Fitting a helical minibinder to a predicted transcriptional regulator

A surface crowded with charges poses a chemical problem: a binder must displace water from those charges, offer them partners in return, and still cover the nonpolar patches between them. The target here, a predicted transcriptional regulator, presents such a site, mixing arginines and carboxylates with aromatic and aliphatic side chains.

Target sequence: MSQIDYSAIGERLRAYRIGRQLSANQIAKQLGISRAAVYRLERGIVVKLDTLDRLAHLLKVPINSLLGSETEYFDNALGYFERMHQLEAKSTKVVSYFDPFSYLLTSDQYFDYFLKMLEEARPQHFPAEAQVIQKKTLDILYRRKETFTKINFEINSIVSIRQIERFLHIGLVGRLDLPASTRMERALQARREVEHLICQIEQNPHFNIYLVDELLPNLTFQIFYQPTASYVAVSPYRLGELPNIHCGIASVTSSTEAVDMHKHMANELIARSVSGEEARQQILRLLAKL

Starting binder, 84 residues in three helices: SEDEKDAKKILKKMRKTLKEIEKLAKEFKKNPKSEQGKADAAEIRRLTMELYDYSYILEDYKDAKKLVKKHKKVMKKVYKAANQ

Backbone model:
Amino acid sequence: MSQIDYSAIGERLRAYRIGRQLSANQIAKQLGISRAAVYRLERGIVVKLDTLDRLAHLLKVPINSLLGSETEYFDNALGYFERMHQLEAKSTKVVSYFDPFSYLLTSDQYFDYFLKMLEEARPQHFPAEAQVIQKKTLDILYRRKETFTKINFEINSIVSIRQIERFLHIGLVGRLDLPASTRMERALQARREVEHLICQIEQNPHFNIYLVDELLPNLTFQIFYQPTASYVAVSPYRLGELPNIHCGIASVTSSTEAVDMHKHMANELIARSVSGEEARQQILRLLAKL
Amino acid sequence: SEDEKDAKKILKKMRKTLKEIEKLAKEFKKNPKSEQGKADAAEIRRLTMELYDYSYILEDYKDAKKLVKKHKKVMKKVYKAANQ
């Protein structure tokens, strides 16, 4: 059944606008409308087809992507993470894979570690505009973590024990050519994050960790379960060691084919995983070796 | 100006949203694990998203930034209560 979901159109519009770093005032001026009208458009309250066409041109996206009949592509982390935040807000359940594990499962100290890693991973050409984009992206990431990991929201995370091991050896670094003493401290910080993950397994009924003993791809995916639809997001952006939030193309789709393929893959991984106490013990044994 | 008038109307809605979050946070803290507490938490989550929407529209207004800071303080108390 194909019915227009005006709220979702508004959400995509906001994500695309934020990703292009266009303010509500700039959009309003270019379209000859008020700031209040931009707000209503982003909530899907007042939607006119000619306005949507003009917005699609301004945002440099196909109108079908804005309408939801094509895959959404993001060439920037800023718009993508705004879209993730929106999808999380409407979801009761998420099934995901991240290497080594989800940013949403990390400690309160992780954001500070992440800032250091981003400075270390800084591209050689990093102009002032790119720095502004990074700061805005960090604000969205902060909001995501503060809003949803500590309030009722079921997270089902597939985690590779082998990629946890790699994380523990590499440490929380943005580049490998750091002094040995710095790398040792960053390995200790990574260890503390894995210890935090263990605590989450024990203490948080909203976090379900499915531990597998195999390597998984570097690309991330999330399956969002919402009352009206399921969505799949695939992303090259990396929030773990050797991070990347400035390069790559991410996608979001509600295509039945794509959703079903990802659900099947996730179910197969979960079926051969361990969870709960068994997962906790395997991670503890890994920490004891290092 | 018309833009400033529009922004002030949206700011008023943002203040109302924050007040409702504060009210729900107080109720949530009384019994966070009850069915009513779960419902309060879900509504706080929904209203928080609405408040962030206002903050994106009003990103150039100092008063909106103050409300975001106040909201962060409220949410820390909600998080503390949720982890009891």

Every structure, gain, loss and tie described here is computed rather than measured. Each variant edits the binder and is compared with the reference, the best design so far.

The first variant, p.Lys72Phe, replaces a helix 3 lysine that rests against target Tyr142. It underperforms the starting design in silico and is dropped. No reliable pose emerges, so contacts cannot explain the loss, though a rigid, uncharged ring may suit this polar neighbourhood poorly.

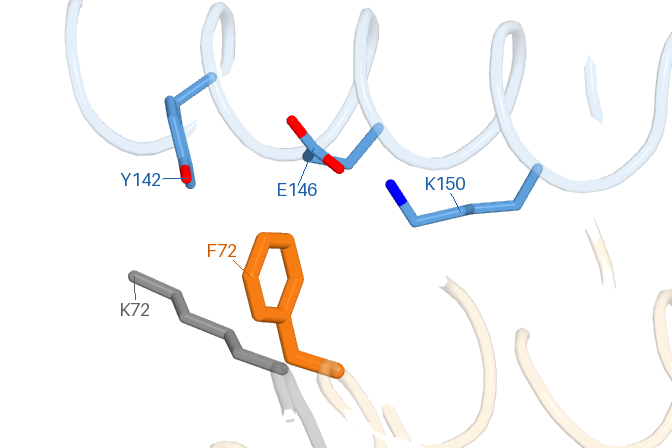
The p.Lys72Phe edit with target Tyr142, Glu146 and Lys150; in close-ups the old side chain is gray, the new one orange and target residues blue. The close-ups each come from a single predicted structure, whose polar contacts are dashed; the discussion ignores those that don't recur across predictions.

Farther along helix 3, p.Tyr79His changes a tyrosine that lies against target Lys150. This variant outperforms the reference in silico by a wide margin and takes its place. His79 contacts target Glu146 and hydrogen-bonds to it, while binder Met49 and Tyr52 gain contact with target Thr147, and binder Ala7 with target Arg35. The smaller polar ring probably finds a better partner and lets the helices settle closer to the target.

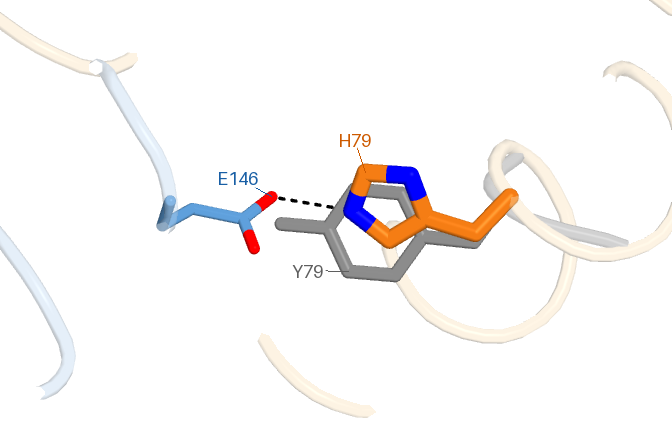
The p.Tyr79His edit with target Glu146, the old binder laid onto the new pose.

In p.Val68Met, a helix 3 valine that only grazes target Arg143 becomes longer and more flexible. The result is a tie in silico, and valine stays. Methionine also just brushes Arg143, suggesting that its extra reach finds little to hold.

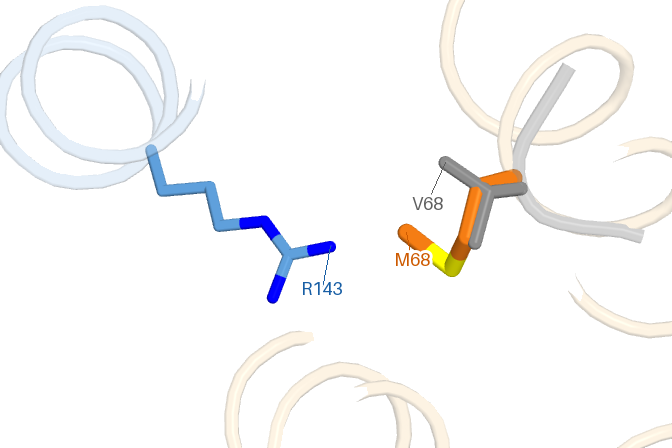
The p.Val68Met edit beside target Arg143.

On helix 2, p.Asp53Tyr replaces an aspartate that forms salt bridges with target Arg14 and Arg43. The variant underperforms severely in silico and is discarded. It cannot be placed on the target with confidence. A likely cause is that the two arginines lose their shared negative partner and must accommodate a bulky ring instead.

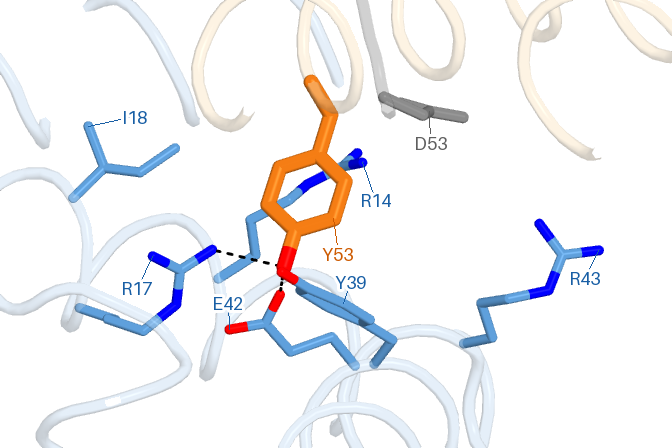
The p.Asp53Tyr edit among target residues including Arg14, Tyr39 and Arg43.

Next door, p.Tyr52Gln exchanges a ring that sits against target Arg143 and Thr147 for an amide. In silico it greatly underperforms, so the reference keeps Tyr52. There is no dependable pose to inspect, but glutamine, although able to hydrogen-bond, presumably cannot reproduce the fit of tyrosine's flat face.

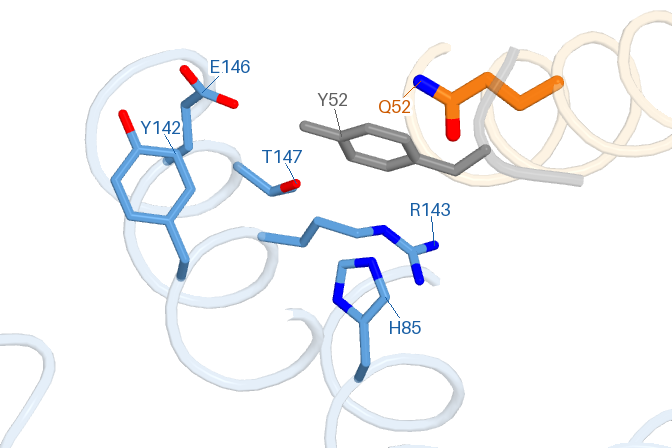
The p.Tyr52Gln edit with target His85, Arg143, Glu146 and Thr147.

The edit p.Lys72Arg returns to the helix 3 lysine, which in the current reference touches target Tyr142 and forms a salt bridge with target Asp139. It outperforms in silico and joins His79 in the new reference. Arg72 keeps both interactions, despite approaching the like charge of target Arg143. Elsewhere, binder Tyr52 gains a hydrogen bond to target Glu146, binder Tyr56 trades packing against Arg143 for a hydrogen bond, and binder His79 moves its hydrogen bond to the Glu146 backbone. The benefit may come from this rearranged network, with the positive charge that phenylalanine lacked still in place.

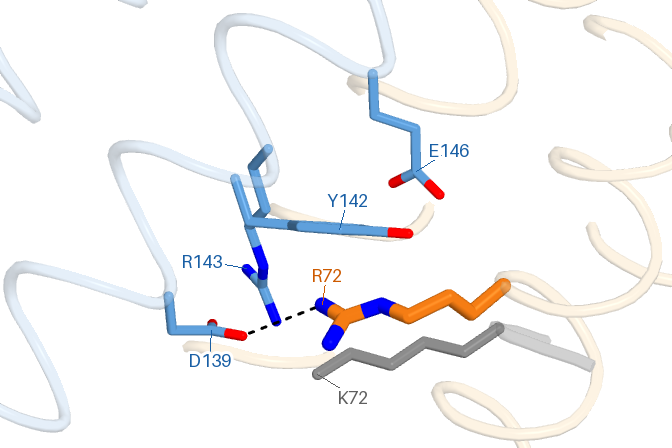
The p.Lys72Arg edit with target Asp139, Tyr142, Arg143 and Glu146.

The variant p.Asp53Asn + p.Tyr61Trp alters both the aspartate bridging target Arg14 and Arg43 and a loop tyrosine lying against target Arg35. The pair underperforms heavily in silico, and neither edit is kept. Asn53 and Trp61 make only glancing contact with those partners, and binder Asp6 loses its hydrogen bond to target Ser34. A new salt bridge from binder Glu50 to target Arg43 evidently does not compensate. Asparagine is about the size of aspartate, which points to the missing charge, but the tryptophan may share the blame.

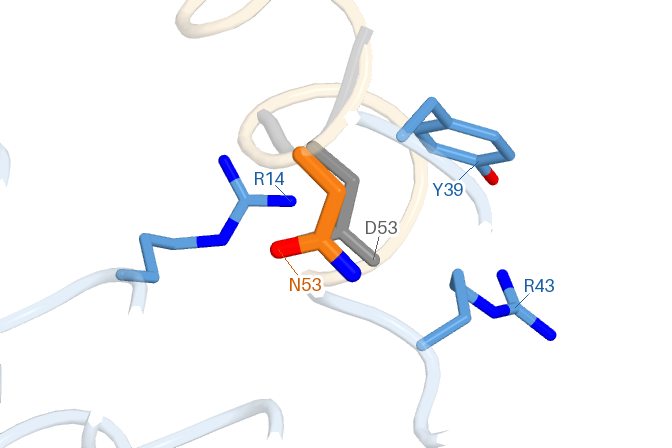
The p.Asp53Asn edit with target Arg14, Tyr39 and Arg43.

In p.Ala7Asp + p.Asp53Ser, a helix 1 alanine at the fringe of target Arg35 becomes acidic, while the same bridging aspartate becomes serine. This combination underperforms in silico, leaving the reference unchanged. Asp7 hardly reaches Arg35, Ser53 only skims target Arg14 and Arg43, and binder Asp3 loses its salt bridge to Arg35. Preserving net charge seems insufficient when the carboxylate has no close partner, although the effects of the two edits cannot be separated.

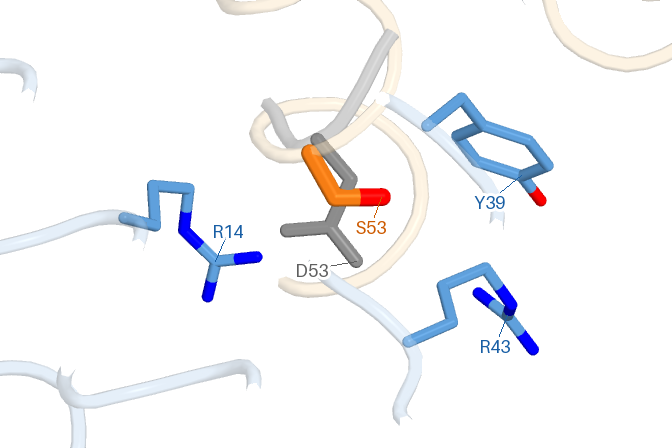
The p.Asp53Ser edit with target Arg14, Tyr39 and Arg43.

With p.Ala41Leu, a helix 2 alanine that has no consistent target contact gains hydrophobic bulk. The effect is neutral in silico, and the edit is left behind. Leu41 just reaches target Ile151, probably burying too little surface to matter.

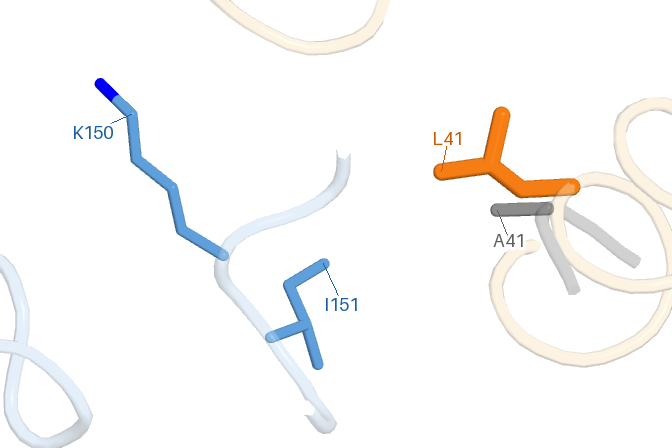
The p.Ala41Leu edit near target Lys150 and Ile151.

The variant p.Asp53Glu + p.Tyr54Phe changes neighbours on helix 2: the aspartate paired with target Arg14 and Arg43, and a tyrosine resting on target Tyr39. It outperforms the reference in silico, and both edits are carried forward. Glu53 retains both salt bridges and also packs against Arg14, while Phe54 stays on Tyr39. Binder Arg72 adds a salt bridge to target Glu146, and binder Arg45 a hydrogen bond to the backbone of target Glu88. Plausibly the longer acid fits the arginines more comfortably and the hydroxyl is dispensable, but neither edit can be credited alone.

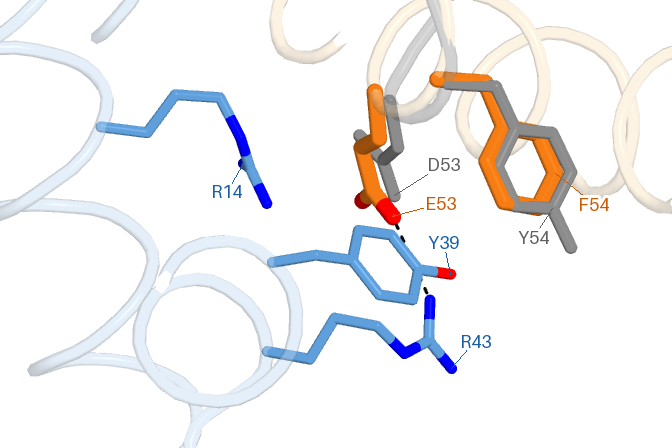
The p.Asp53Glu + p.Tyr54Phe edits with target Arg14, Tyr39 and Arg43.

The edit p.Tyr52Trp enlarges a ring that now contacts target His85, Arg143 and Thr147 and hydrogen-bonds to target Glu146. By a large margin, it underperforms in silico, and tyrosine is retained. Trp52 touches all four residues but lacks the hydrogen bond. Together with the glutamine result, this suggests that the site favors tyrosine's particular combination of ring size and hydroxyl.

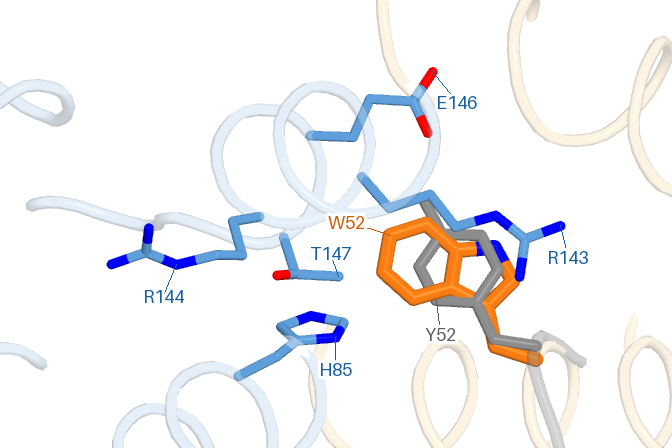
The p.Tyr52Trp edit with target His85, Arg143, Glu146 and Thr147.

In p.Phe54Leu, the ring against target Tyr39 gives way to a branched aliphatic side chain. The variant runs about level with the reference in silico, so Phe54 remains. Leucine still meets Tyr39, although binder Arg45 loses its hydrogen bond to target Glu88. Nonpolar contact appears to be enough at this position, with or without a ring.

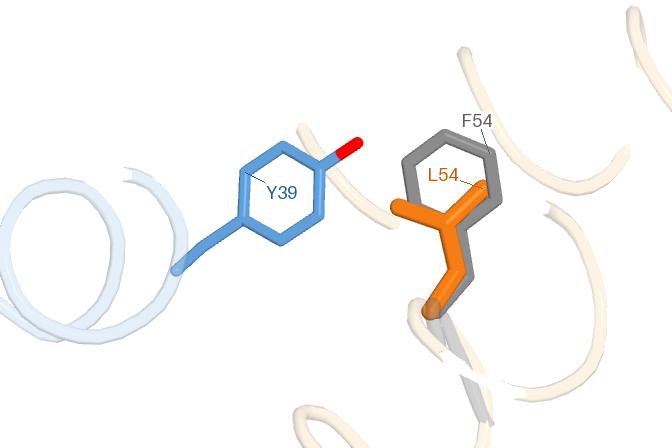
The p.Phe54Leu edit beside target Tyr39.

Near the end of helix 2, p.Ile57Arg replaces an isoleucine nestled among target Ala24, Arg35, Val38 and Tyr39, with a backbone hydrogen bond to Arg35. It underperforms sharply in silico and is set aside. Arg57 keeps the backbone bond and the Tyr39 contact, but gives up the other packing and lies close to target Arg43. The whole pose shifts, and binder Asp3 and Asp6 lose their salt bridge and hydrogen bond to target Arg35 and Ser34, respectively. Lost hydrophobic fit and charge repulsion probably both contribute.

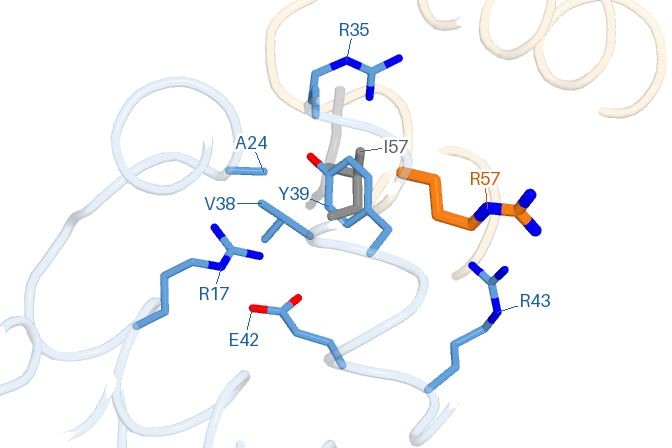
The p.Ile57Arg edit among target residues including Ala24, Arg35, Val38, Tyr39 and Arg43.

The variant p.Ala7Leu + p.Glu53Lys enlarges the alanine that skims target Arg35 and reverses the charge paired with target Arg14 and Arg43. In silico it underperforms drastically, and the reference stands. No trustworthy pose is found. Repulsion between lysine and the arginines would fit the other results at position 53, though the leucine's part is unknown.

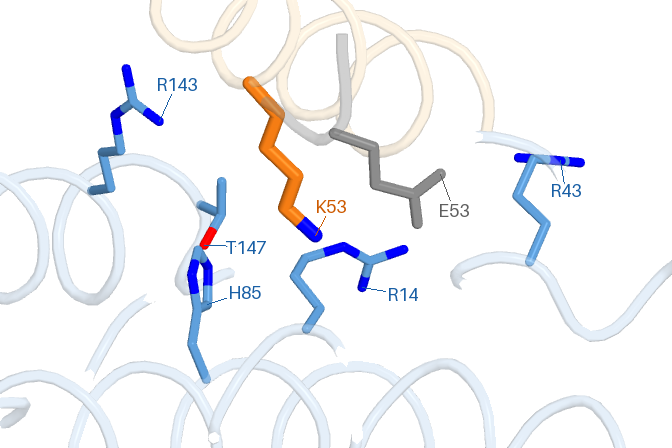
The p.Glu53Lys edit with target residues including Arg14 and Arg43, the variant laid onto the earlier design's pose.

The best design overall carries p.Asp53Glu + p.Tyr54Phe + p.Lys72Arg + p.Tyr79His. It far outperforms the starting binder in silico, and its interface is predicted with confidence.

Final sequence: SEDEKDAKKILKKMRKTLKEIEKLAKEFKKNPKSEQGKADAAEIRRLTMELYEFSYILEDYKDAKKLVKKHRKVMKKVHKAANQ

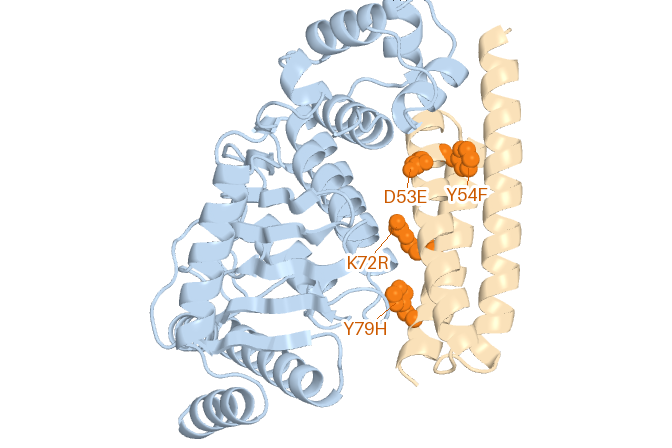
The whole final complex, with the target pale blue, the binder pale orange and side chains that differ from the start as orange spheres.

The predictions favor an interface centred on binder helix 2. It needs an acid at position 53 to pair with target Arg14 and Arg43, tyrosine at 52 to lie against target Arg143 and hydrogen-bond to Glu146, and a compact hydrophobic residue such as isoleucine at 57. Phenylalanine or leucine at 54 covers target Tyr39. On helix 3, arginine at 72 and histidine at 79 are favored for engaging target Asp139 and Glu146. Binder Asp3, Tyr56 and Asp60 also make polar contacts in the model, but their importance is untested.

Added bulk at the peripheral binder positions 41 and 68 brings no predicted benefit. The changes to avoid are a neutral or positive residue at 53, glutamine or tryptophan at 52, arginine at 57 and phenylalanine at 72.